# Reshaping a nanobody against a phosphopantetheinyl transferase domain

The target was a 4'-phosphopantetheinyl transferase domain-containing protein from Comamonadaceae, possibly just one domain of it.

Target sequence: MSRATLQDALQHHFGCDANAVSIETASGNAPVVKVGRQRVHVSFSYEKDWAFIALDMHSPIGIDVTFINHEAEWLEECVRVAKDFLPPAISRKIEGLAGLERATAFAEEWALHEAKLKCMGLPLQEWTSELEVRLSGMRSGSLGDIEGFMVAYARKVN

Starting nanobody: DVQLVESGGGLVQAGGSLRLSCAASGFTFNTDYTYWGRQAPGKGREWVSGIFGNLDIIAYASSVKGRFTISRDNAKNTLYLQMNNLKPEDTALYYCARKVREGGKTRTYWGQGTQVTVSS

Structure prediction before any mutation:
């Protein structure tokens, strides 16, 4: 995590001095970010040569970046991963696709799923009806293919 | 008739700063992914930094993190790139781009670019 990058982004975004920005880190936890007295919710995702930083002034937010991998071995493996971790309707959709279309669909659905987990502070876990309920009522979306990666976000509905 | 016009490039010594601007017309920076890219002589295009118009989501390439800051002024319909601590490796044609999803299809609009040259 680049603290300097986050510091600079916050200062510019809010038009404030460095001393108005507080970033507190603890091992194993998301950083606590404040601008003045205002808590700013953040989420990070890293992939190869770039970092994504999502900010929300009012509620938790999650962001995830997932590589679109279309190598043959992965195309078979991603169906098993989807069956274990994603909703059954989604895993059936992915299984019914092939080639780049499958790779793209998996990356998008995976990024959405991971963004929701991050937003809720939940670890990766197998799909259950209980998890479905915990992830319901969220606003989420895909930001599309960015340079071979799917980018997705999730935030709580207030 | 979407247009993107970059300005603010020039010649600068290593360690210096420049602020690039991208003025938009024909759309507003409120629902689209907009970003800065660059292309050095004899190299492919490199994505640099992006901002998503309807969300407070910002991204940076690792090569520029801590040195470049992207921002947007909605009143002026202008995207900015503040570049600090410039290095000769930053020499490139810098361009802004708009990526939009229409009917499930992605379209990208490009500006002409503004040249940044960093001398050692």
């Amino acid at each position: 995590m680049s603290r300097a990058t986050l510091q600079d982004a916050l200062q510019h975004h809010f038009g404030c001095d460095a001393n108005a920005v507080s970033i507190e880190t603890a091992s194993g936890n998301a950083p606590v970010v404040k601008v003045g007295r205002q808590r700013v919710h953040v989420s990070f995702s890293y992939e190869k040569d770039w970092a994504f930083i999502a900010l929300d002034m009012h509620s938790p937010i999650g962001i995830d970046v997932t590589f679109i991998n279309h190598e043959a071995e992965w195309l078979e493996e991603c169906v098993r991963v989807a069956k274990d971790f994603l909703p059954p309707a989604i895993s059936r959709k992915i299984e019914g696709l092939a080639g780049l279309e499958r790779a793209t669909a998996f990356a998008e659905e995976w990024a959405l799923h991971e963004a929701k987990l991050k937003c809720m502070g939940l670890p990766l876990q197998e799909w259950t009806s209980e998890l479905e309920v915990r992830l319901s009522g969220m606003r989420s979306g895909s930001l599309g293919d960015i340079e071979g990666f799917m980018v997705a976000y999730a935030r709580k509905v207030n | 008739d979407v247009q993107l016009v970059e300005s603010g490039g020039g010649l600068v010594q290593a360690g210096g700063s420049l602020r690039l601007s991208c003025a938009a017309s024909g759309f507003t920076f409120n629902t689209d992914y907009t970003y800065w890219g660059r292309q050095a002589p004899g190299k492919g295009r490199e994505w640099v930094s992006g901002i998503f118009g309807n969300l407070d989501i910002i991204a940076y390439a690792s090569s520029v993190k801590g040195r470049f800051t992207i921002s947007r002024d909605n009143a002026k319909n202008t995207l900015y790139l503040q570049m600090n601590n410039l290095k000769p490796e930053d020499t490139a044609l810098y361009y802004c781009a708009r990526k939009v999803r229409e009917g499930g299809k992605t379209r990208t609009y490009w500006g002409q670019g503004t040249q940044v040259t960093v001398s050692s």

The site centred on a target strand, Trp50 to Leu55, which formed backbone hydrogen bonds with the binder's CDR2 and adjoining framework. Beside it lay a helix bearing target His13 and a hydrophobic patch including target Leu143 and Ile146. Numbering is sequential along each chain and follows no antibody scheme.

Every structure and outcome here was predicted by computer, and binding was never measured. At each step, a script made swaps in the reference, meaning the best design so far.

## Step 1. p.Phe52His, p.Asp56Gly and p.Ile58Leu

In CDR2, binder Phe52 rested against target Phe52, Leu143 and Ile146. Binder Asp56 touched target His13 and Leu55, pairing backbones with the latter, while binder Ile58 paired with target Ile53.

The trio was superior by the score and became the reference. Both backbone bonds survived, His52 touched only target Leu143, binder Tyr33 also reached Leu143, and binder Leu55 gained a backbone hydrogen bond to target Arg155. No single swap could be credited.

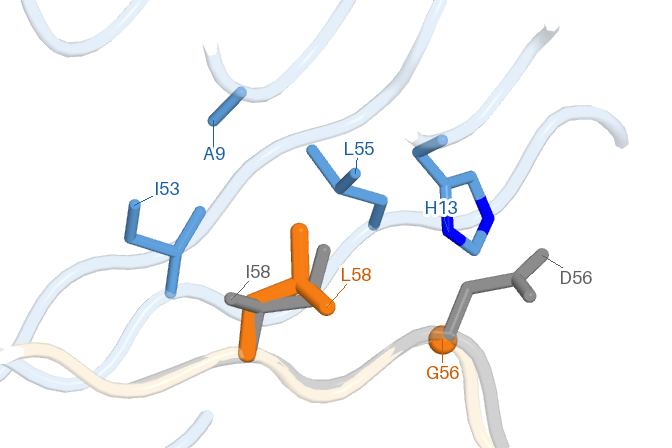
Swaps p.Ile58Leu and p.Asp56Gly, with old side chains gray, new ones orange, and target Ala9, His13, Ile53 and Leu55 blue. The close-ups each come from a single predicted structure, whose polar contacts are dashed; the discussion ignores those that don't recur across predictions.

## Step 2. p.Leu58Arg

Binder Leu58 shared a backbone hydrogen bond with target Ile53. Arginine was far inferior by the score and was discarded. No reliable binding arrangement was predicted, so a poor fit for the long, positive side chain was only a guess.

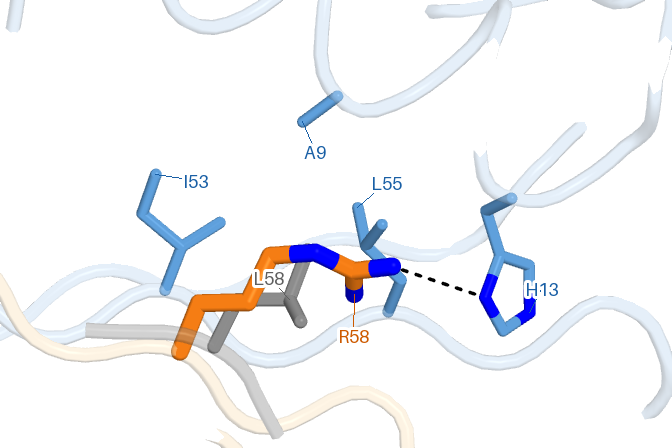
Swap p.Leu58Arg beside target Ala9, His13, Ile53 and Leu55.

## Step 3. p.Thr34Met

Binder Thr34, in CDR1, had no lasting contact with the target. By the score, methionine was superior, and it was kept. It made no steady contact either, and binder Leu55 lost its bond to target Arg155, so the contacts did not explain the gain.

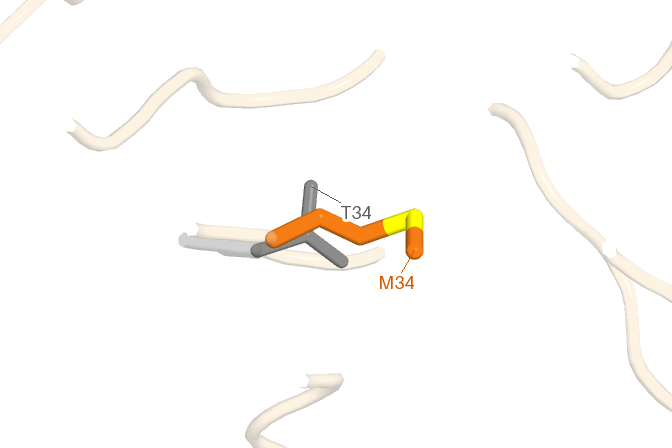
Swap p.Thr34Met, with no target residue near enough to draw.

## Step 4. p.Gly56Glu

Binder Gly56 met target Leu55 backbone to backbone. Glutamate proved inferior by the score, so glycine stayed. Glu56 retained that bond, touched Leu55 and hydrogen-bonded to target His13, while binder His52 settled against target Leu143. Fitting a side chain here may have cost more than these contacts returned.

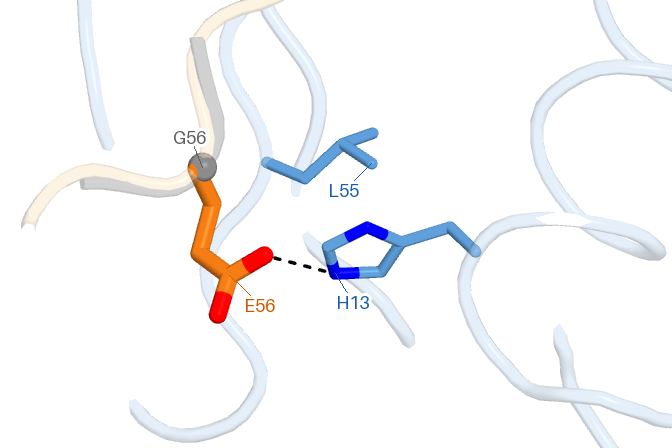
Swap p.Gly56Glu with target His13 and Leu55.

## Step 5. p.His52Thr

Binder His52 only grazed target Leu143. The threonine variant was inferior by the score and was dropped. Its contact with Leu143 was equally faint, and binder Gly66 lost a backbone hydrogen bond to target Thr5, suggesting an indirect effect on how the binder sat.

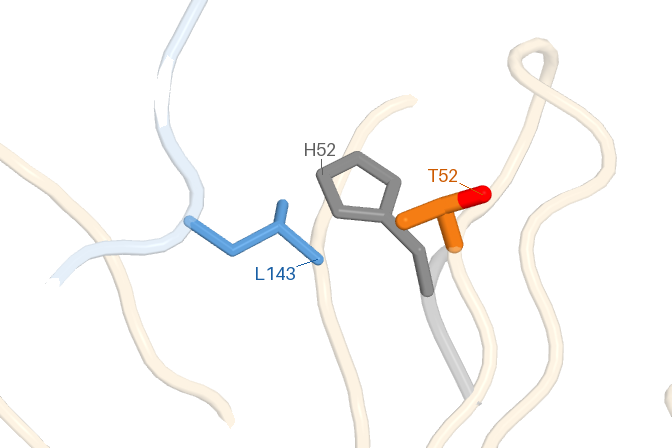
Swap p.His52Thr near target Leu143.

## Step 6. p.Leu55Ile

Binder Leu55 leaned on target Tyr153. The score was about level with isoleucine, and the reference stood. Ile55 kept that contact, and binder His52 pressed against target Leu143. Either aliphatic shape apparently suited the tyrosine ring.

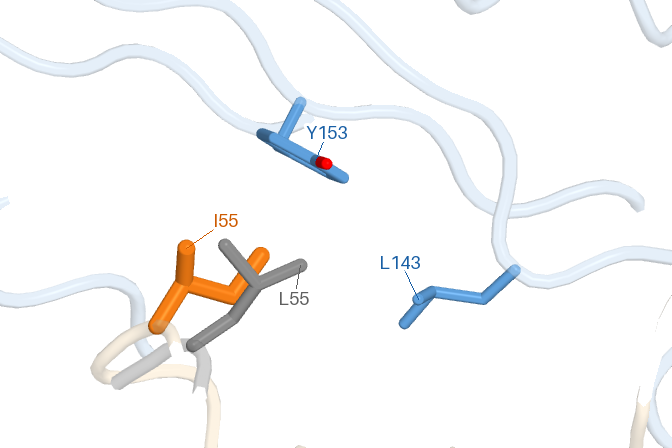
Swap p.Leu55Ile with target Leu143 and Tyr153.

## Step 7. p.Lys99Tyr

In CDR3, binder Lys99 brushed target Asp145. Tyrosine was comparable by the score and was not adopted. It hydrogen-bonded to the Asp145 backbone and lay against target Asp145 and Ile146, while binder Arg101 reached target Ser142 and Gly144. The added contacts brought no evident advantage.

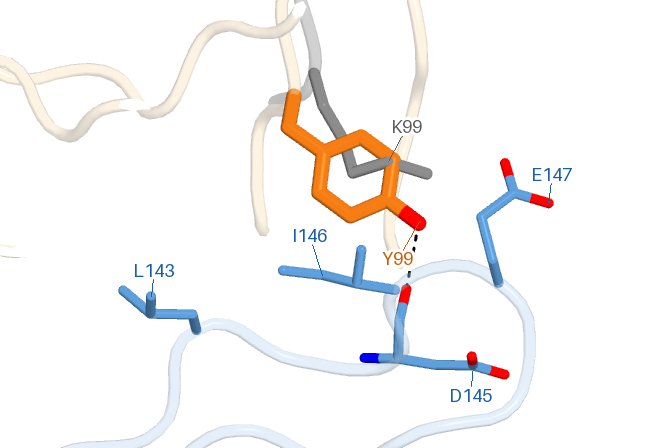
Swap p.Lys99Tyr among target Leu143, Asp145, Ile146 and Glu147.

## Step 8. p.Gly56Tyr

Binder Gly56 offered only its backbone bond to target Leu55. With tyrosine, the design was inferior by the score and was set aside. The bond persisted, and the ring lay against target His13 and Leu55. Since a neutral residue fared like glutamate, charge alone seemed an unlikely cause.

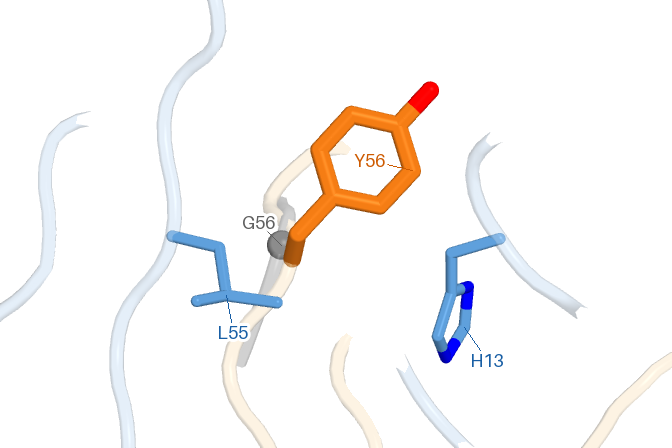
Swap p.Gly56Tyr beside target His13 and Leu55.

## Step 9. p.Gly56His

Histidine next replaced binder Gly56, the backbone partner of target Leu55. It was inferior by the score, leaving the reference unchanged. His56 kept the pairing, touched target Leu55 and His13, and hydrogen-bonded to His13. This position perhaps needed a backbone shape that glycine adopts most easily.

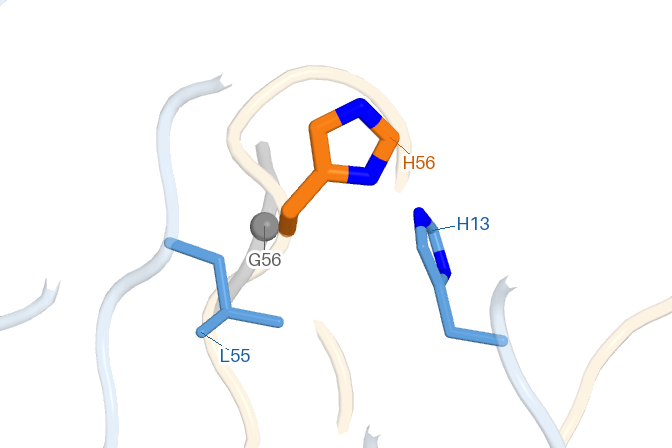
Swap p.Gly56His near target His13 and Leu55.

## Step 10. p.Tyr33Met

In CDR1, binder Tyr33 rested on target Ile146. Methionine was far superior by the score and entered the reference. Met33 lay against target Leu143, while binder Tyr35, Ala59 and Arg101 gained contacts with target Ile146, Trp50 and Ser142, respectively. A slim, flexible side chain plausibly fitted the hydrophobic patch better and let its neighbours approach.

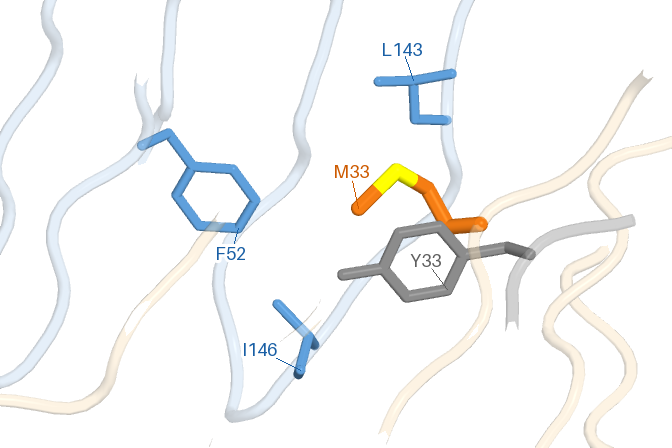
Swap p.Tyr33Met with target Phe52, Leu143 and Ile146.

## Step 11. p.Gly56Asn, p.Leu58Ile and p.Arg101Pro

Binder Gly56 and Leu58 paired with the target strand, and Leu58 now touched target Ala9. Binder Arg101 formed a salt bridge with target Glu108 and lay along Ser142, Gly144 and Met150.

Inferior by the score, the combination was rejected. The pairing held and Asn56 touched target Leu55, but Ile58 missed Ala9 and Pro101 made no steady contact. Binder Lys99 and Thr106 also lost packing. Removing either the glycine or the salt bridge could have contributed.

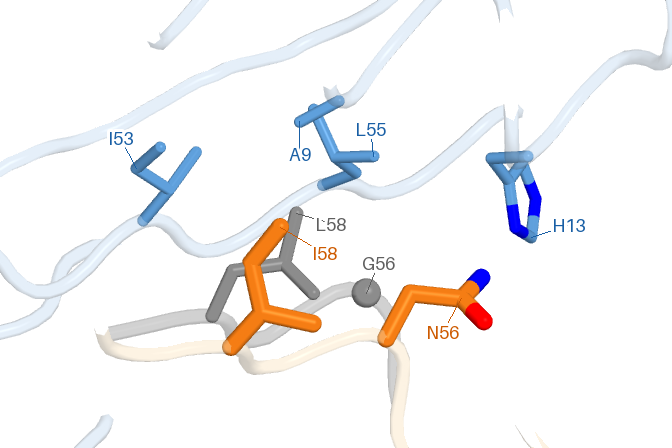
Swaps p.Leu58Ile and p.Gly56Asn with target Ala9, His13, Ile53 and Leu55.

## Step 12. p.Lys99Arg

Binder Lys99 now hydrogen-bonded to the backbone of target Asp145 and touched Ile146. Arginine left the score essentially unchanged, so lysine remained. Arg99 kept the bond without the Ile146 contact. Lysine, arginine and tyrosine can all donate a hydrogen bond, which may explain the tolerance.

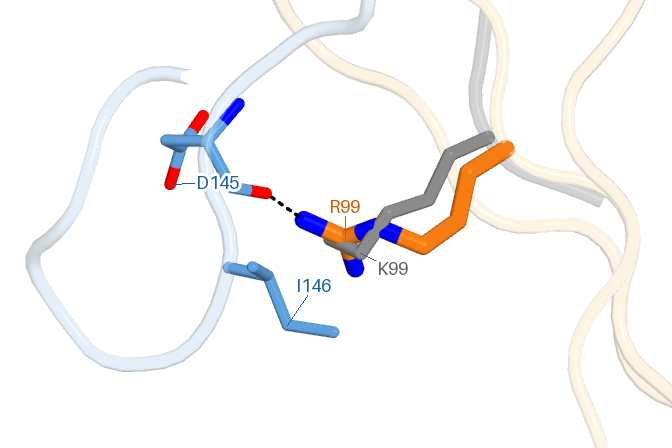
Swap p.Lys99Arg beside target Asp145 and Ile146.

## Step 13. p.Asn54Ser

Binder Asn54 made glancing contact with target His13. Serine was roughly equivalent by the score and was not retained. It had no lasting target contact, suggesting that the original touch mattered little.

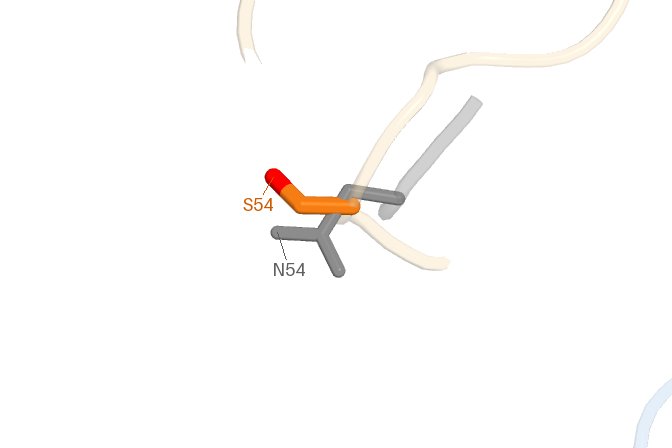
Swap p.Asn54Ser, with no target residue within drawing range.

## Step 14. p.Tyr35Trp

Binder Tyr35 sat against target Ile146. Tryptophan scored on a par with it, and tyrosine stayed. The larger ring also reached target Trp50 and Phe52, but binder Lys99 lost its packing with Ile146, as did Arg101 with target Ser142 and Met150. Gains and losses may have cancelled.

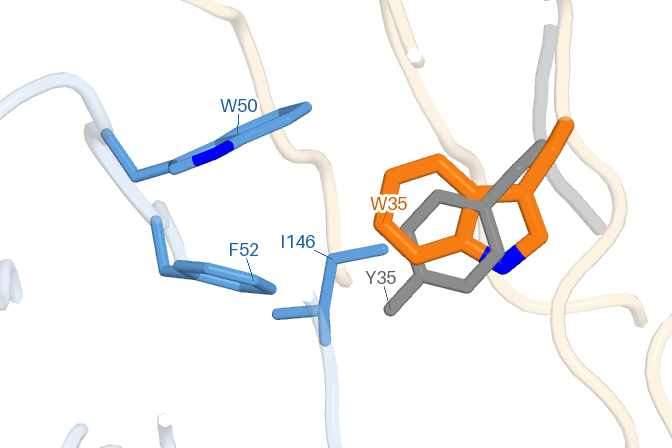
Swap p.Tyr35Trp among target Trp50, Phe52 and Ile146.

## Step 15. p.Met33Leu, p.His52Tyr and p.Arg101Thr

Binder Met33 pressed on target Leu143, which binder His52 only skimmed. Binder Arg101 bridged to target Glu108 and touched Ser142, Gly144 and Met150.

By the score, this set was far inferior, and it was discarded. Tyr52 reached Leu143, but neither Leu33 nor Thr101 held a target contact, and binder Tyr35, Ala59 and Lys99 lost packing. The interface appeared to loosen broadly, though no swap could be blamed alone.

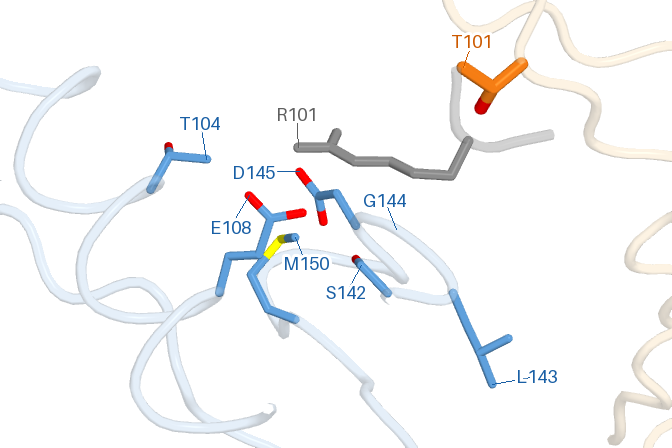
Swap p.Arg101Thr with target residues including Glu108, Ser142, Gly144 and Met150.

## Step 16. p.Thr106His

Binder Thr106 touched target Gly144 and hydrogen-bonded to the backbone and side chain of Asp145. Histidine roughly tied by the score and was not kept. It spanned target Ser142 to Gly144 and bonded to the Gly144 backbone. Binder Lys99 gained a salt bridge with Asp145 while binder Arg101 lost packing, apparently an even trade.

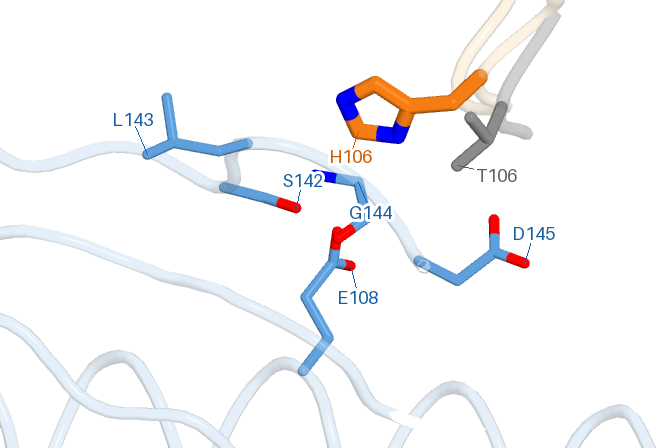
Swap p.Thr106His near target Glu108 and Ser142 through Asp145.

## Step 17. p.Ala59Leu

Binder Ala59 nestled against target Trp50 and Phe52. Leucine was far inferior by the score, so alanine remained. Leu59 additionally reached target Ile146, but binder Ile57, Lys99 and Arg101 lost contacts with target Ile63, Ile146 and Ser142, respectively. The extra bulk may have wedged the surfaces apart.

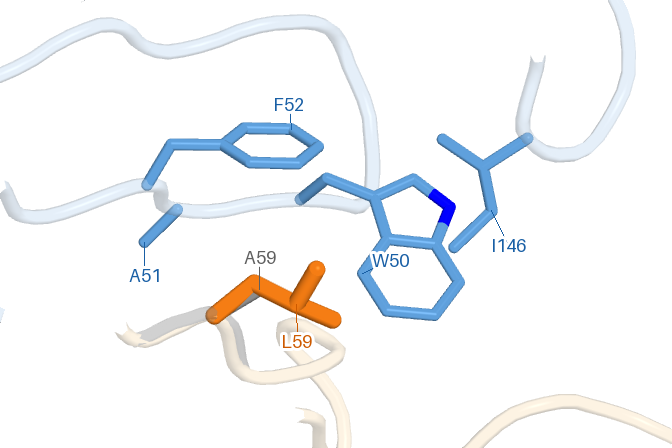
Swap p.Ala59Leu with target Trp50, Ala51, Phe52 and Ile146.

## Step 18. p.Leu58Asp

Binder Leu58 touched target Ala9 and paired backbones with Ile53. Aspartate came out about even by the score, and the reference held. It kept the pairing and exchanged Ala9 for packing and a hydrogen bond with target His13. Charge as such seemed tolerable, so arginine's difficulty may have been its length or positive sign.

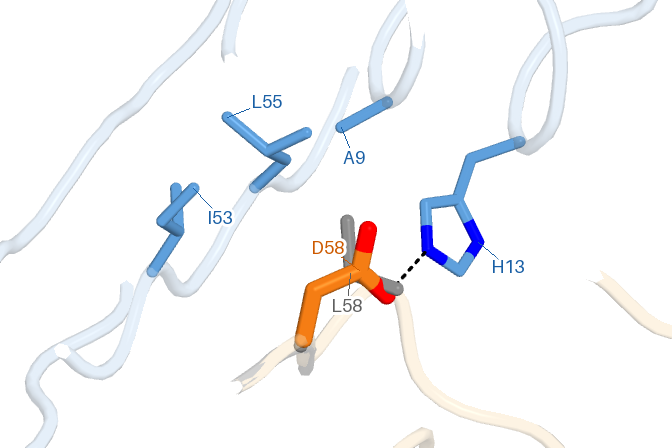
Swap p.Leu58Asp beside target Ala9, His13, Ile53 and Leu55.

## The resulting design and its lessons

The best design came from step 10 and carried p.Tyr33Met, p.Thr34Met, p.Phe52His, p.Asp56Gly and p.Ile58Leu. It was far superior to the start by the score, with a confidently predicted interface.

Final sequence: DVQLVESGGGLVQAGGSLRLSCAASGFTFNTDMMYWGRQAPGKGREWVSGIHGNLGILAYASSVKGRFTISRDNAKNTLYLQMNNLKPEDTALYYCARKVREGGKTRTYWGQGTQVTVSS

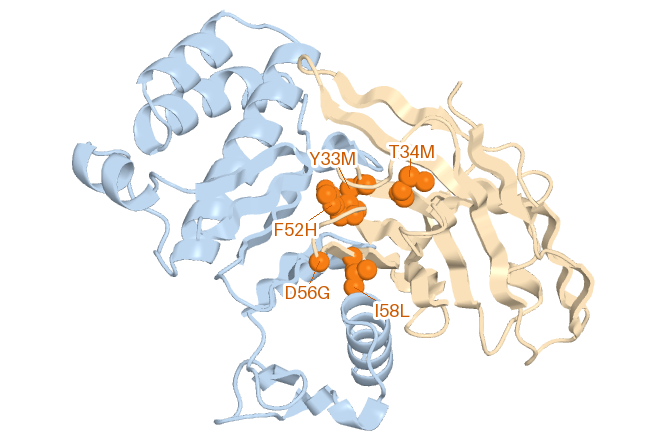
The final complex, with the target pale blue, the binder pale orange and side chains differing from the start as orange spheres.

The predictions favored a binder whose Gly56, Leu58, Tyr60 and Ser62 paired backbones with target Leu55, Ile53, Ala51 and Asp49. Around this pairing, binder Met33, Tyr35, Trp47, Leu55 and Ile57 covered hydrophobic target surface. In CDR3, Lys99 and Thr106 hydrogen-bonded to target Asp145, and Arg101 bridged to target Glu108, although Arg101 was never swapped alone.

On the binder, they favored flexible methionine over tyrosine at 33, glycine at 56 and small alanine at 59. For less clear reasons, they also preferred methionine at 34 and histidine at 52 to threonine. They tolerated either aromatic tried at 35, either aliphatic at 55, leucine or aspartate at 58, and alternative hydrogen-bonding residues at 54, 99 and 106. They weighed against a side chain at 56, arginine at 58 and bulk at 59, even where the new residue made additional contacts.